An arginine stands out on the surface we are looking at, its long, charged side chain rising from a helix beside a patch of small nonpolar residues. It belongs to our target, an antibiotic biosynthesis monooxygenase from Flavobacteriales. Whenever we speak of an effect on binding, or of a structure, we mean something computed rather than measured.

Here is the target: MKTRFNMGILRIVRMEFEEQSVASFDVLFQEIHERIQAFDGCERVMVLTSTSQANQRTTMSWWKDEASLNAYRKSEFFGAVWPRTKALFSKDPIAWSMDWSSEIVRPI

And here is our starting minibinder, 93 residues long: SEDEEFRRRLREDPRYQRKLREFLRRLGVSEEEFEELVRRFARQGFSASFAYGTIPYYFASRASEEGKGISAGRARRLARDLELEAARVAAAR

Predicted starting complex, target first:
């Protein structure tokens, strides 16, 4: 395990939706976002909209560590919700993870 | 409760039940297995409406990943058909 003050995992997923389907995603996300945030090790979830592409949505989720993110992604919940979401896409999503810190790191 | 009433209405709805039987048969899922996952979602605090609208996609994804006899597109269509029938029953208050 890395010795990190405030280090965690940021997961970003950029999604493109069929024009007739993006509202369905917005409803779905309203129903699930608190549950994602309630997963063990999840610190925050948010959805972002593009200022120029109305049918694009990006989610950002912050996780204590990679193990917590992986447990979420392997959950029965994710296994049901993700395929439902995929049915709404106009093209494949782009996703990536990165390490992050919410403050200037100082030795303690 | 609203969830108990919704479940009752699903059980009594012949259109939904026909789609459910077709879904289960085509994807090789038992009714008991389907309902167990619904119960797991309920224990996690999800409404019945959400569970019945979402769980078909879990089984559709699993079946198409196993690759046996059904494409991802066809499995997804079956899940969507079942979702829409459950949504119809939910809306008919």
């Amino acid at each position: 395990m890395k010795t990190r003050f405030n280090m965690g995992i940021l997961r970003i997923v950029r999604m493109e939706f069929e024009e007739q389907s993006v509202a369905s995603f917005d409803v779905l996300f309203q129903e699930i976002h608190e549950r994602i945030q309630a997963f063990d090790g999840c610190e925050r979830v948010m959805v972002l909209t593009s200022t120029s592409q109305a049918n694009q949505r990006t989610t950002m989720s912050w996780w204590k560590d990679e193990a917590s993110l992986n447990a979420y992604r392997k959950s029965e919940f994710f296994g049901a919700v993700w395929p439902r979401t995929k049915a709404l896409f106009s093209k494949d999503p782009i996703a990536w993870s990165m390490d992050w810190s919410s403050e200037i790191v100082r030795p303690i | 409760s609203e969830d108990e009433e919704f479940r009752r209405r699903l059980r009594e709805d012949p259109r939904y039940q026909r789609k459910l039987r077709e879904f289960l048969r085509r994807l090789g899922v038992s009714e008991e297995e389907f309902e167990e996952l619904v119960r797991r979602f309920a224990r996690q605090g999800f409404s019945a409406s959400f569970a019945y609208g979402t769980i078909p996609y879990y089984f559709a994804s699993r079946a198409s990943e196993e690759g046996k006899g059904i494409s991802a597109g066809r499995a997804r269509r079956l899940a969507r058909d079942l979702e829409l029938e459950a949504a119809r029953v939910a809306a008919a208050r």

That arginine is the target's R84. It forms a salt bridge with binder E83 and a hydrogen bond with binder T54. The binder's fourth helix lies across the site, while its third helix meets target E76.

We begin with F50H, in the fourth helix, which is predicted to bind far worse. F50 rests against target E31 and I32, and with histidine the binder cannot be placed reliably. A smaller, more polar ring probably suits the greasy I32 poorly.

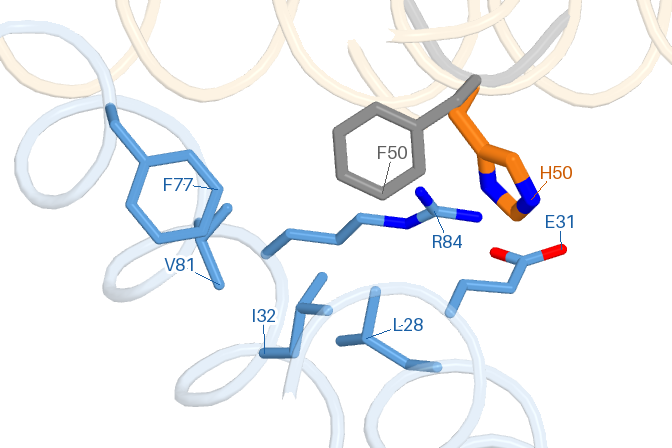
F50H is overlaid on the earlier pose near target E31 and I32, with the old side chain gray, the new one orange and target residues blue. In every panel, a dashed line is a polar contact in that particular model; a bond that most other predictions lack is treated as absent in the text.

For F41Q+F46L+F50L, predicted binding is also far worse, with no dependable pose. Binder F41 only grazes the target, but F46, in a loop, lies against target R35 and F77. Losing aromatic surface may matter, though we cannot say which ring is missed.

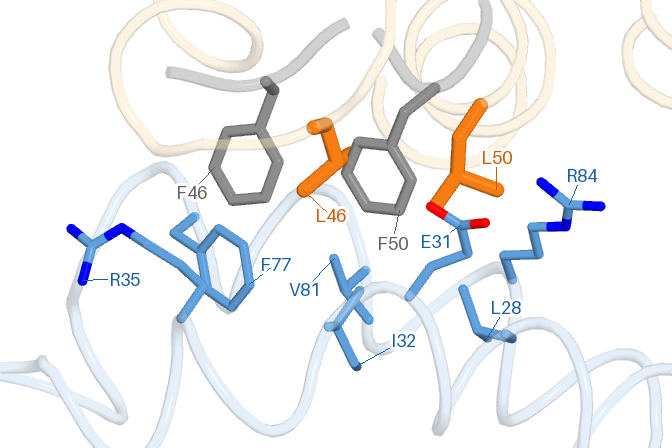
F50L and F46L are shown with target E31, I32, R35 and F77.

F41K+F46Y+Y57E is predicted to bind worse than the start. Binder Y57 covers target P83 and R84. Glutamate might seem a natural partner for the arginine, but it offers proline little surface, and no trustworthy pose emerges to test either thought.

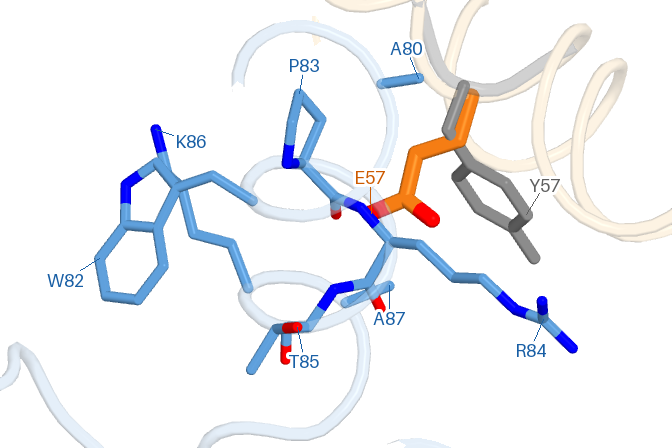
Y57E is overlaid on the earlier pose beside target P83 and R84.

Now take E83Q, in the fifth helix. It is predicted to bind worse, and its placement is uncertain. Glutamine keeps the shape of glutamate without the charge, which suggests that the salt bridge to target R84 is useful.

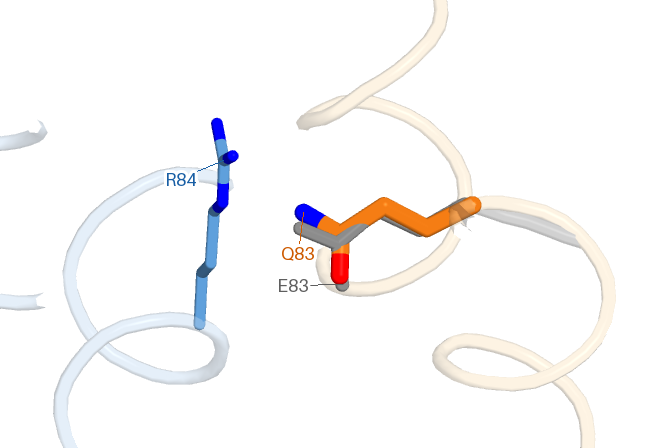
E83Q is overlaid on the earlier pose beside target R84.

With E83L, the design is predicted to bind far worse, again without a settled pose. Glutamine could at least accept a hydrogen bond from target R84. Leucine's side chain cannot, which may explain the steeper fall.

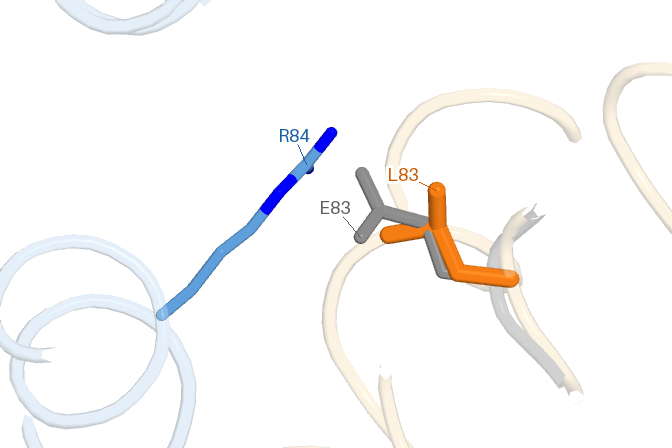
E83L faces target R84 in an overlay on the earlier pose.

F41E+Y57M+Y58F is predicted to bind far worse. Binder Y58 ordinarily lies over target G79 and A80, whose small size lets a ring approach closely. This variant removes its hydroxyl and the rings at 41 and 57, and without a reliable structure we cannot divide the blame.

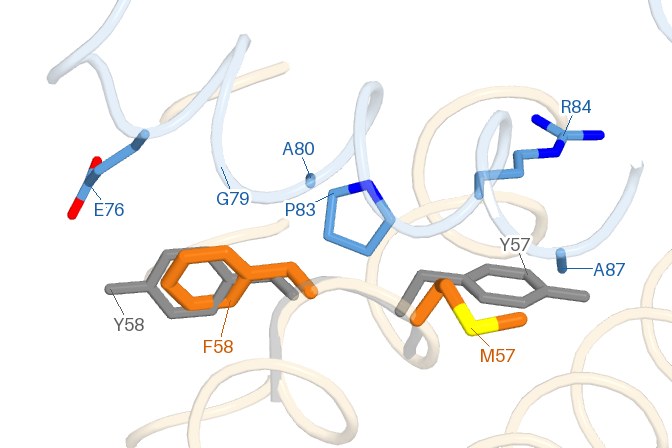
Y57M and Y58F are overlaid on the earlier pose near target G79, A80, P83 and R84.

Next comes L37F+R40K+E83I, predicted to bind far worse and hard to place. Binder L37 and R40 both touch target E76, the arginine forming a salt bridge. Lysine preserves that charge, but isoleucine gives up the pairing with target R84, a plausible contributor given E83L.

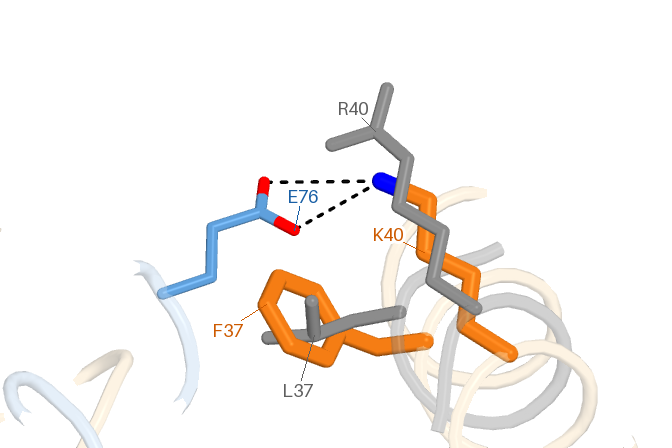
R40K and L37F are shown with target E76.

What about R40F alone? It is predicted to bind far worse, and no clear pose appears. In this design, removing the arginine leaves target E76 without a positive partner, and a bulky nonpolar ring is probably a poor substitute.

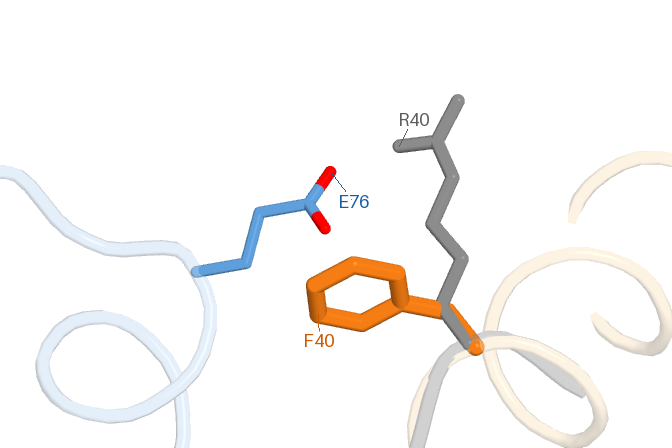
R40F is overlaid on the earlier pose next to target E76.

F41V+F46S+Y57F is likewise predicted to bind far worse. Serine would offer much less surface to target R35 and F77 than F46 does, but with several mutations and an unresolved pose, that remains a guess.

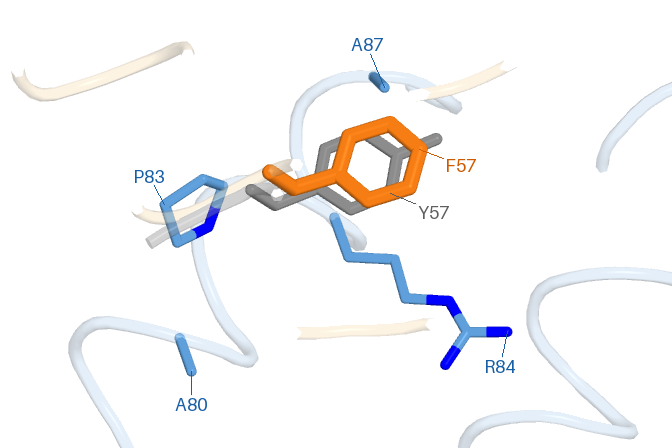
Y57F is shown among target A80, P83, R84 and A87.

Combine R40K+F46A+Y57M, and predicted binding is far worse. The original residues meet target E76, F77 and P83, respectively. We have no dependable view of their replacements, although alanine seems too short to fill the loop's place against F77.

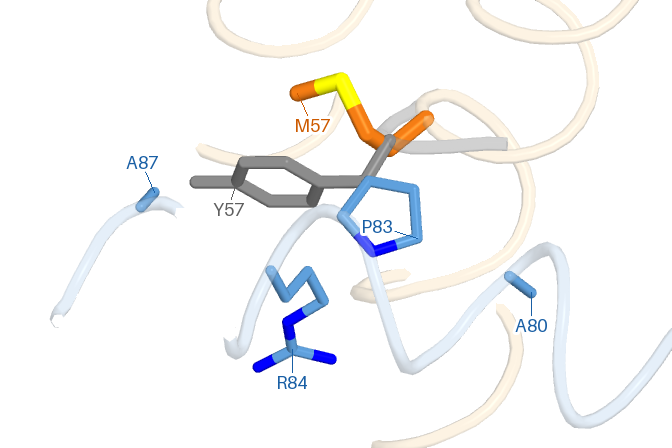
Y57M appears with target A80, P83, R84 and A87.

F41L+E65R+R80L is predicted to bind far worse, with no reliable placement. Binder E65 and R80 have no lasting contact with the target, and F41 only brushes it, so the contacts do not explain this result.

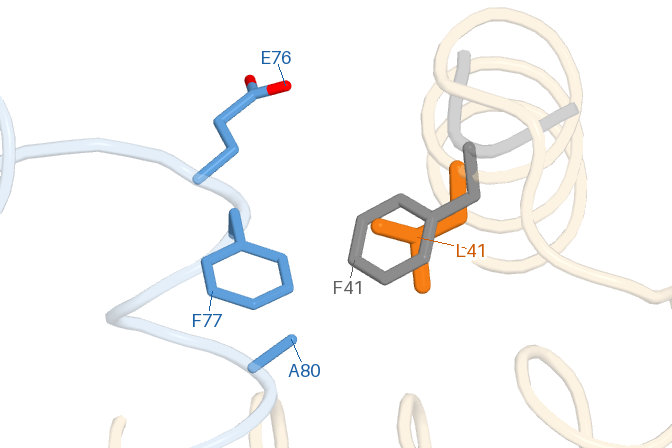
F41L is shown near target E76, F77 and A80.

Still working from the start, we come to L37K, in the third helix. It is predicted to bind better. Lysine keeps leucine's packing against target E76 and adds a salt bridge, so its hydrocarbon stem and charged tip both seem useful. Elsewhere, binder F50 now reaches target L28. This becomes the best design so far, and we carry K37 forward.

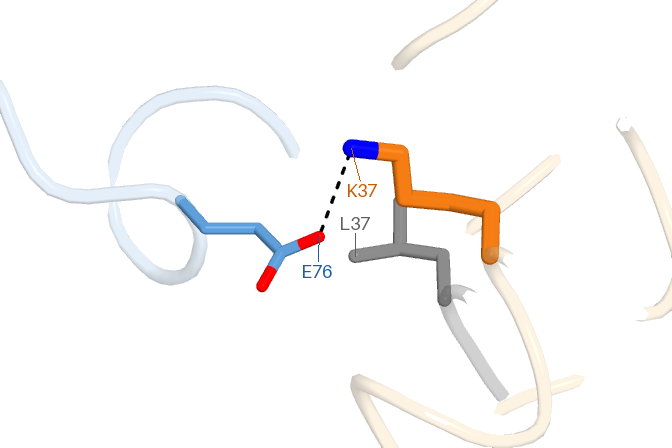
L37K is shown beside target E76.

On that background, G53H+Y57F+E65T is predicted to bind far worse. H53 gains a backbone hydrogen bond with target R84, F57 keeps the tyrosine's contacts, and position 65 still has no steady partner. Binder F41 does lose its packing against target F77, but the contacts hardly account for so large a drop.

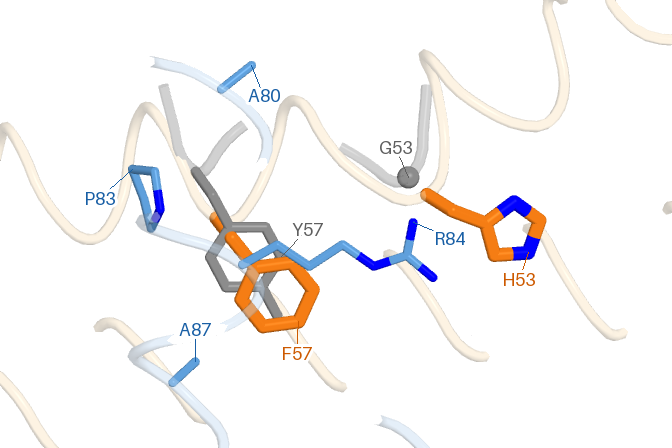
Y57F and G53H are shown with target P83, R84 and A87.

Adding R40S+F41W+S61N to the L37K design gives a variant that is predicted to bind better. Serine surrenders the arginine's salt bridge to target E76, perhaps affordable now that K37 supplies one. W41 keeps contact with target F77 and A80 but loses V81, and N61 stays against target P83. Meanwhile, binder Y57, Y58 and R76 pick up target A80, E76 and P83, respectively. We cannot single out a mutation, and all three join the best design so far.

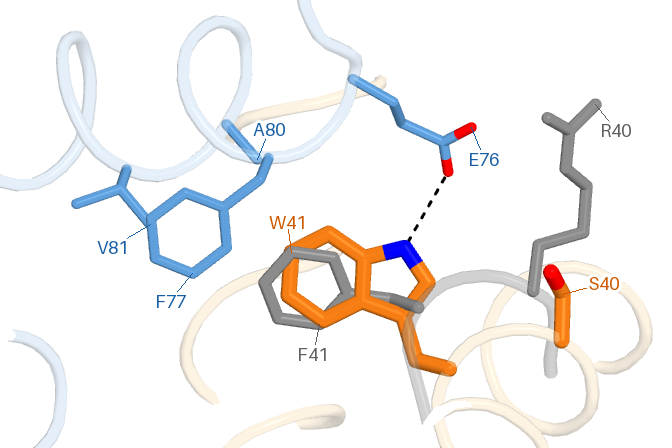
F41W and R40S are shown with target E76, F77, A80 and V81.

From there, Q44W+T54D+Y58F is predicted to bind far worse, and the pose becomes uncertain. Binder Q44 had a backbone hydrogen bond with target R35, and Y58 lay against target E76 and A80. T54 nestled against target A80 and V81 while hydrogen bonding to R84. Burying aspartate there may be costly, as may the bulk of tryptophan at 44.

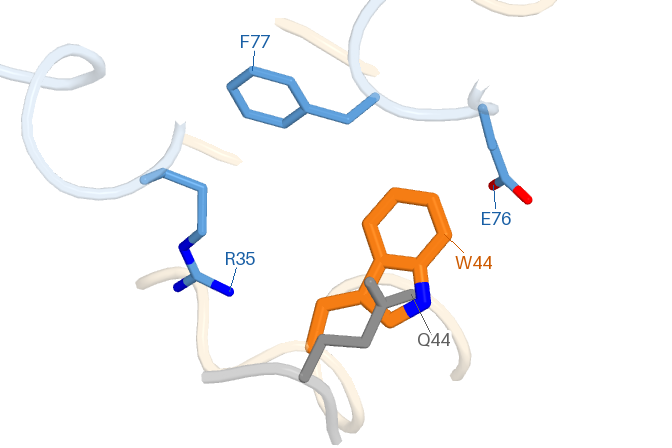
Q44W is overlaid on the earlier pose near target R35, E76 and F77.

K37R+N61D+E83K is predicted to bind far worse than the best design so far. R37 retains the salt bridge to target E76 but loses the packing, D61 still touches target P83, and binder Y57 leaves target A80. The likeliest trouble is K83, which puts a positive charge near target R84, where glutamate offered attraction.

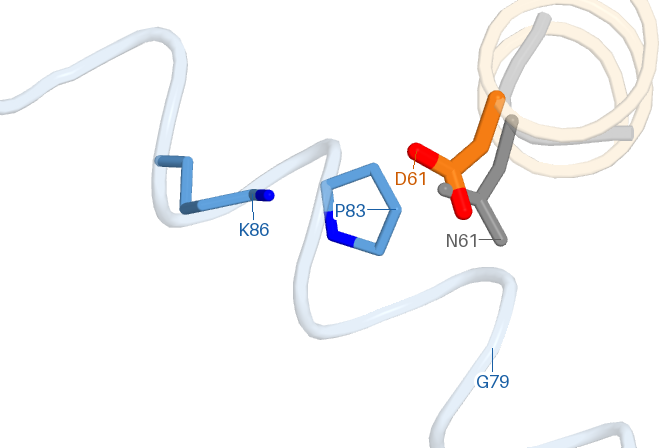
N61D is shown with target G79, P83 and K86.

Returning to the best design so far, we apply W41F+F46I+G53R, and the result is predicted to bind better. The restored F41 lies against target E76 and A80, and I46 keeps the loop's contacts with target R35 and F77. Where glycine merely grazed target R84, R53 forms a salt bridge with target E31, although it also brings like charge near R84. Binder S40 and Q44 gain hydrogen bonds to target E76 and F50 reaches target V81, while the recent gains of binder Y57, Y58 and R76 disappear. The new polar contacts may outweigh those losses, but the credit belongs to the set, which we keep.

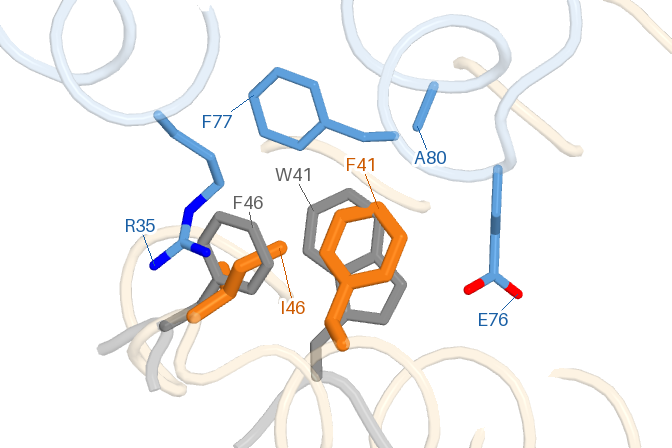
W41F and F46I are shown with target R35, E76, F77 and A80.

That gives us the best design overall, L37K+R40S+F46I+G53R+S61N. It is predicted to bind far better than the start, with a confidently modelled interface.

Here is its sequence: SEDEEFRRRLREDPRYQRKLREFLRRLGVSEEEFEEKVRSFARQGISASFAYRTIPYYFANRASEEGKGISAGRARRLARDLELEAARVAAAR

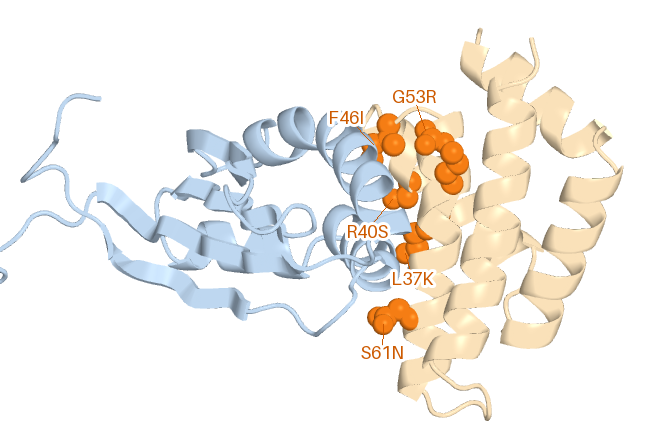
The whole final complex is shown with the target pale blue, the binder pale orange and side chains that differ from the start as orange spheres.

So what does this target want? The predictions favor a nonpolar center, with binder F50 against target L28, I32, F77 and V81, and a substantial hydrophobic side chain at 46, either phenylalanine or isoleucine. The favored designs also keep a ring at 41, threonine at 54 and tyrosines at 57 and 58 over the target helix that carries R84, though those positions change only in combinations.

Around that center, the predictions favor complementary charges: glutamate at 83 for target R84, lysine at 37 for target E76 and, less certainly, arginine at 53 for target E31. With K37 present, position 40 can be small and polar. They argue against histidine at 50, against leaving target E76 without a positive partner, and against neutralizing or reversing the charge at binder position 83.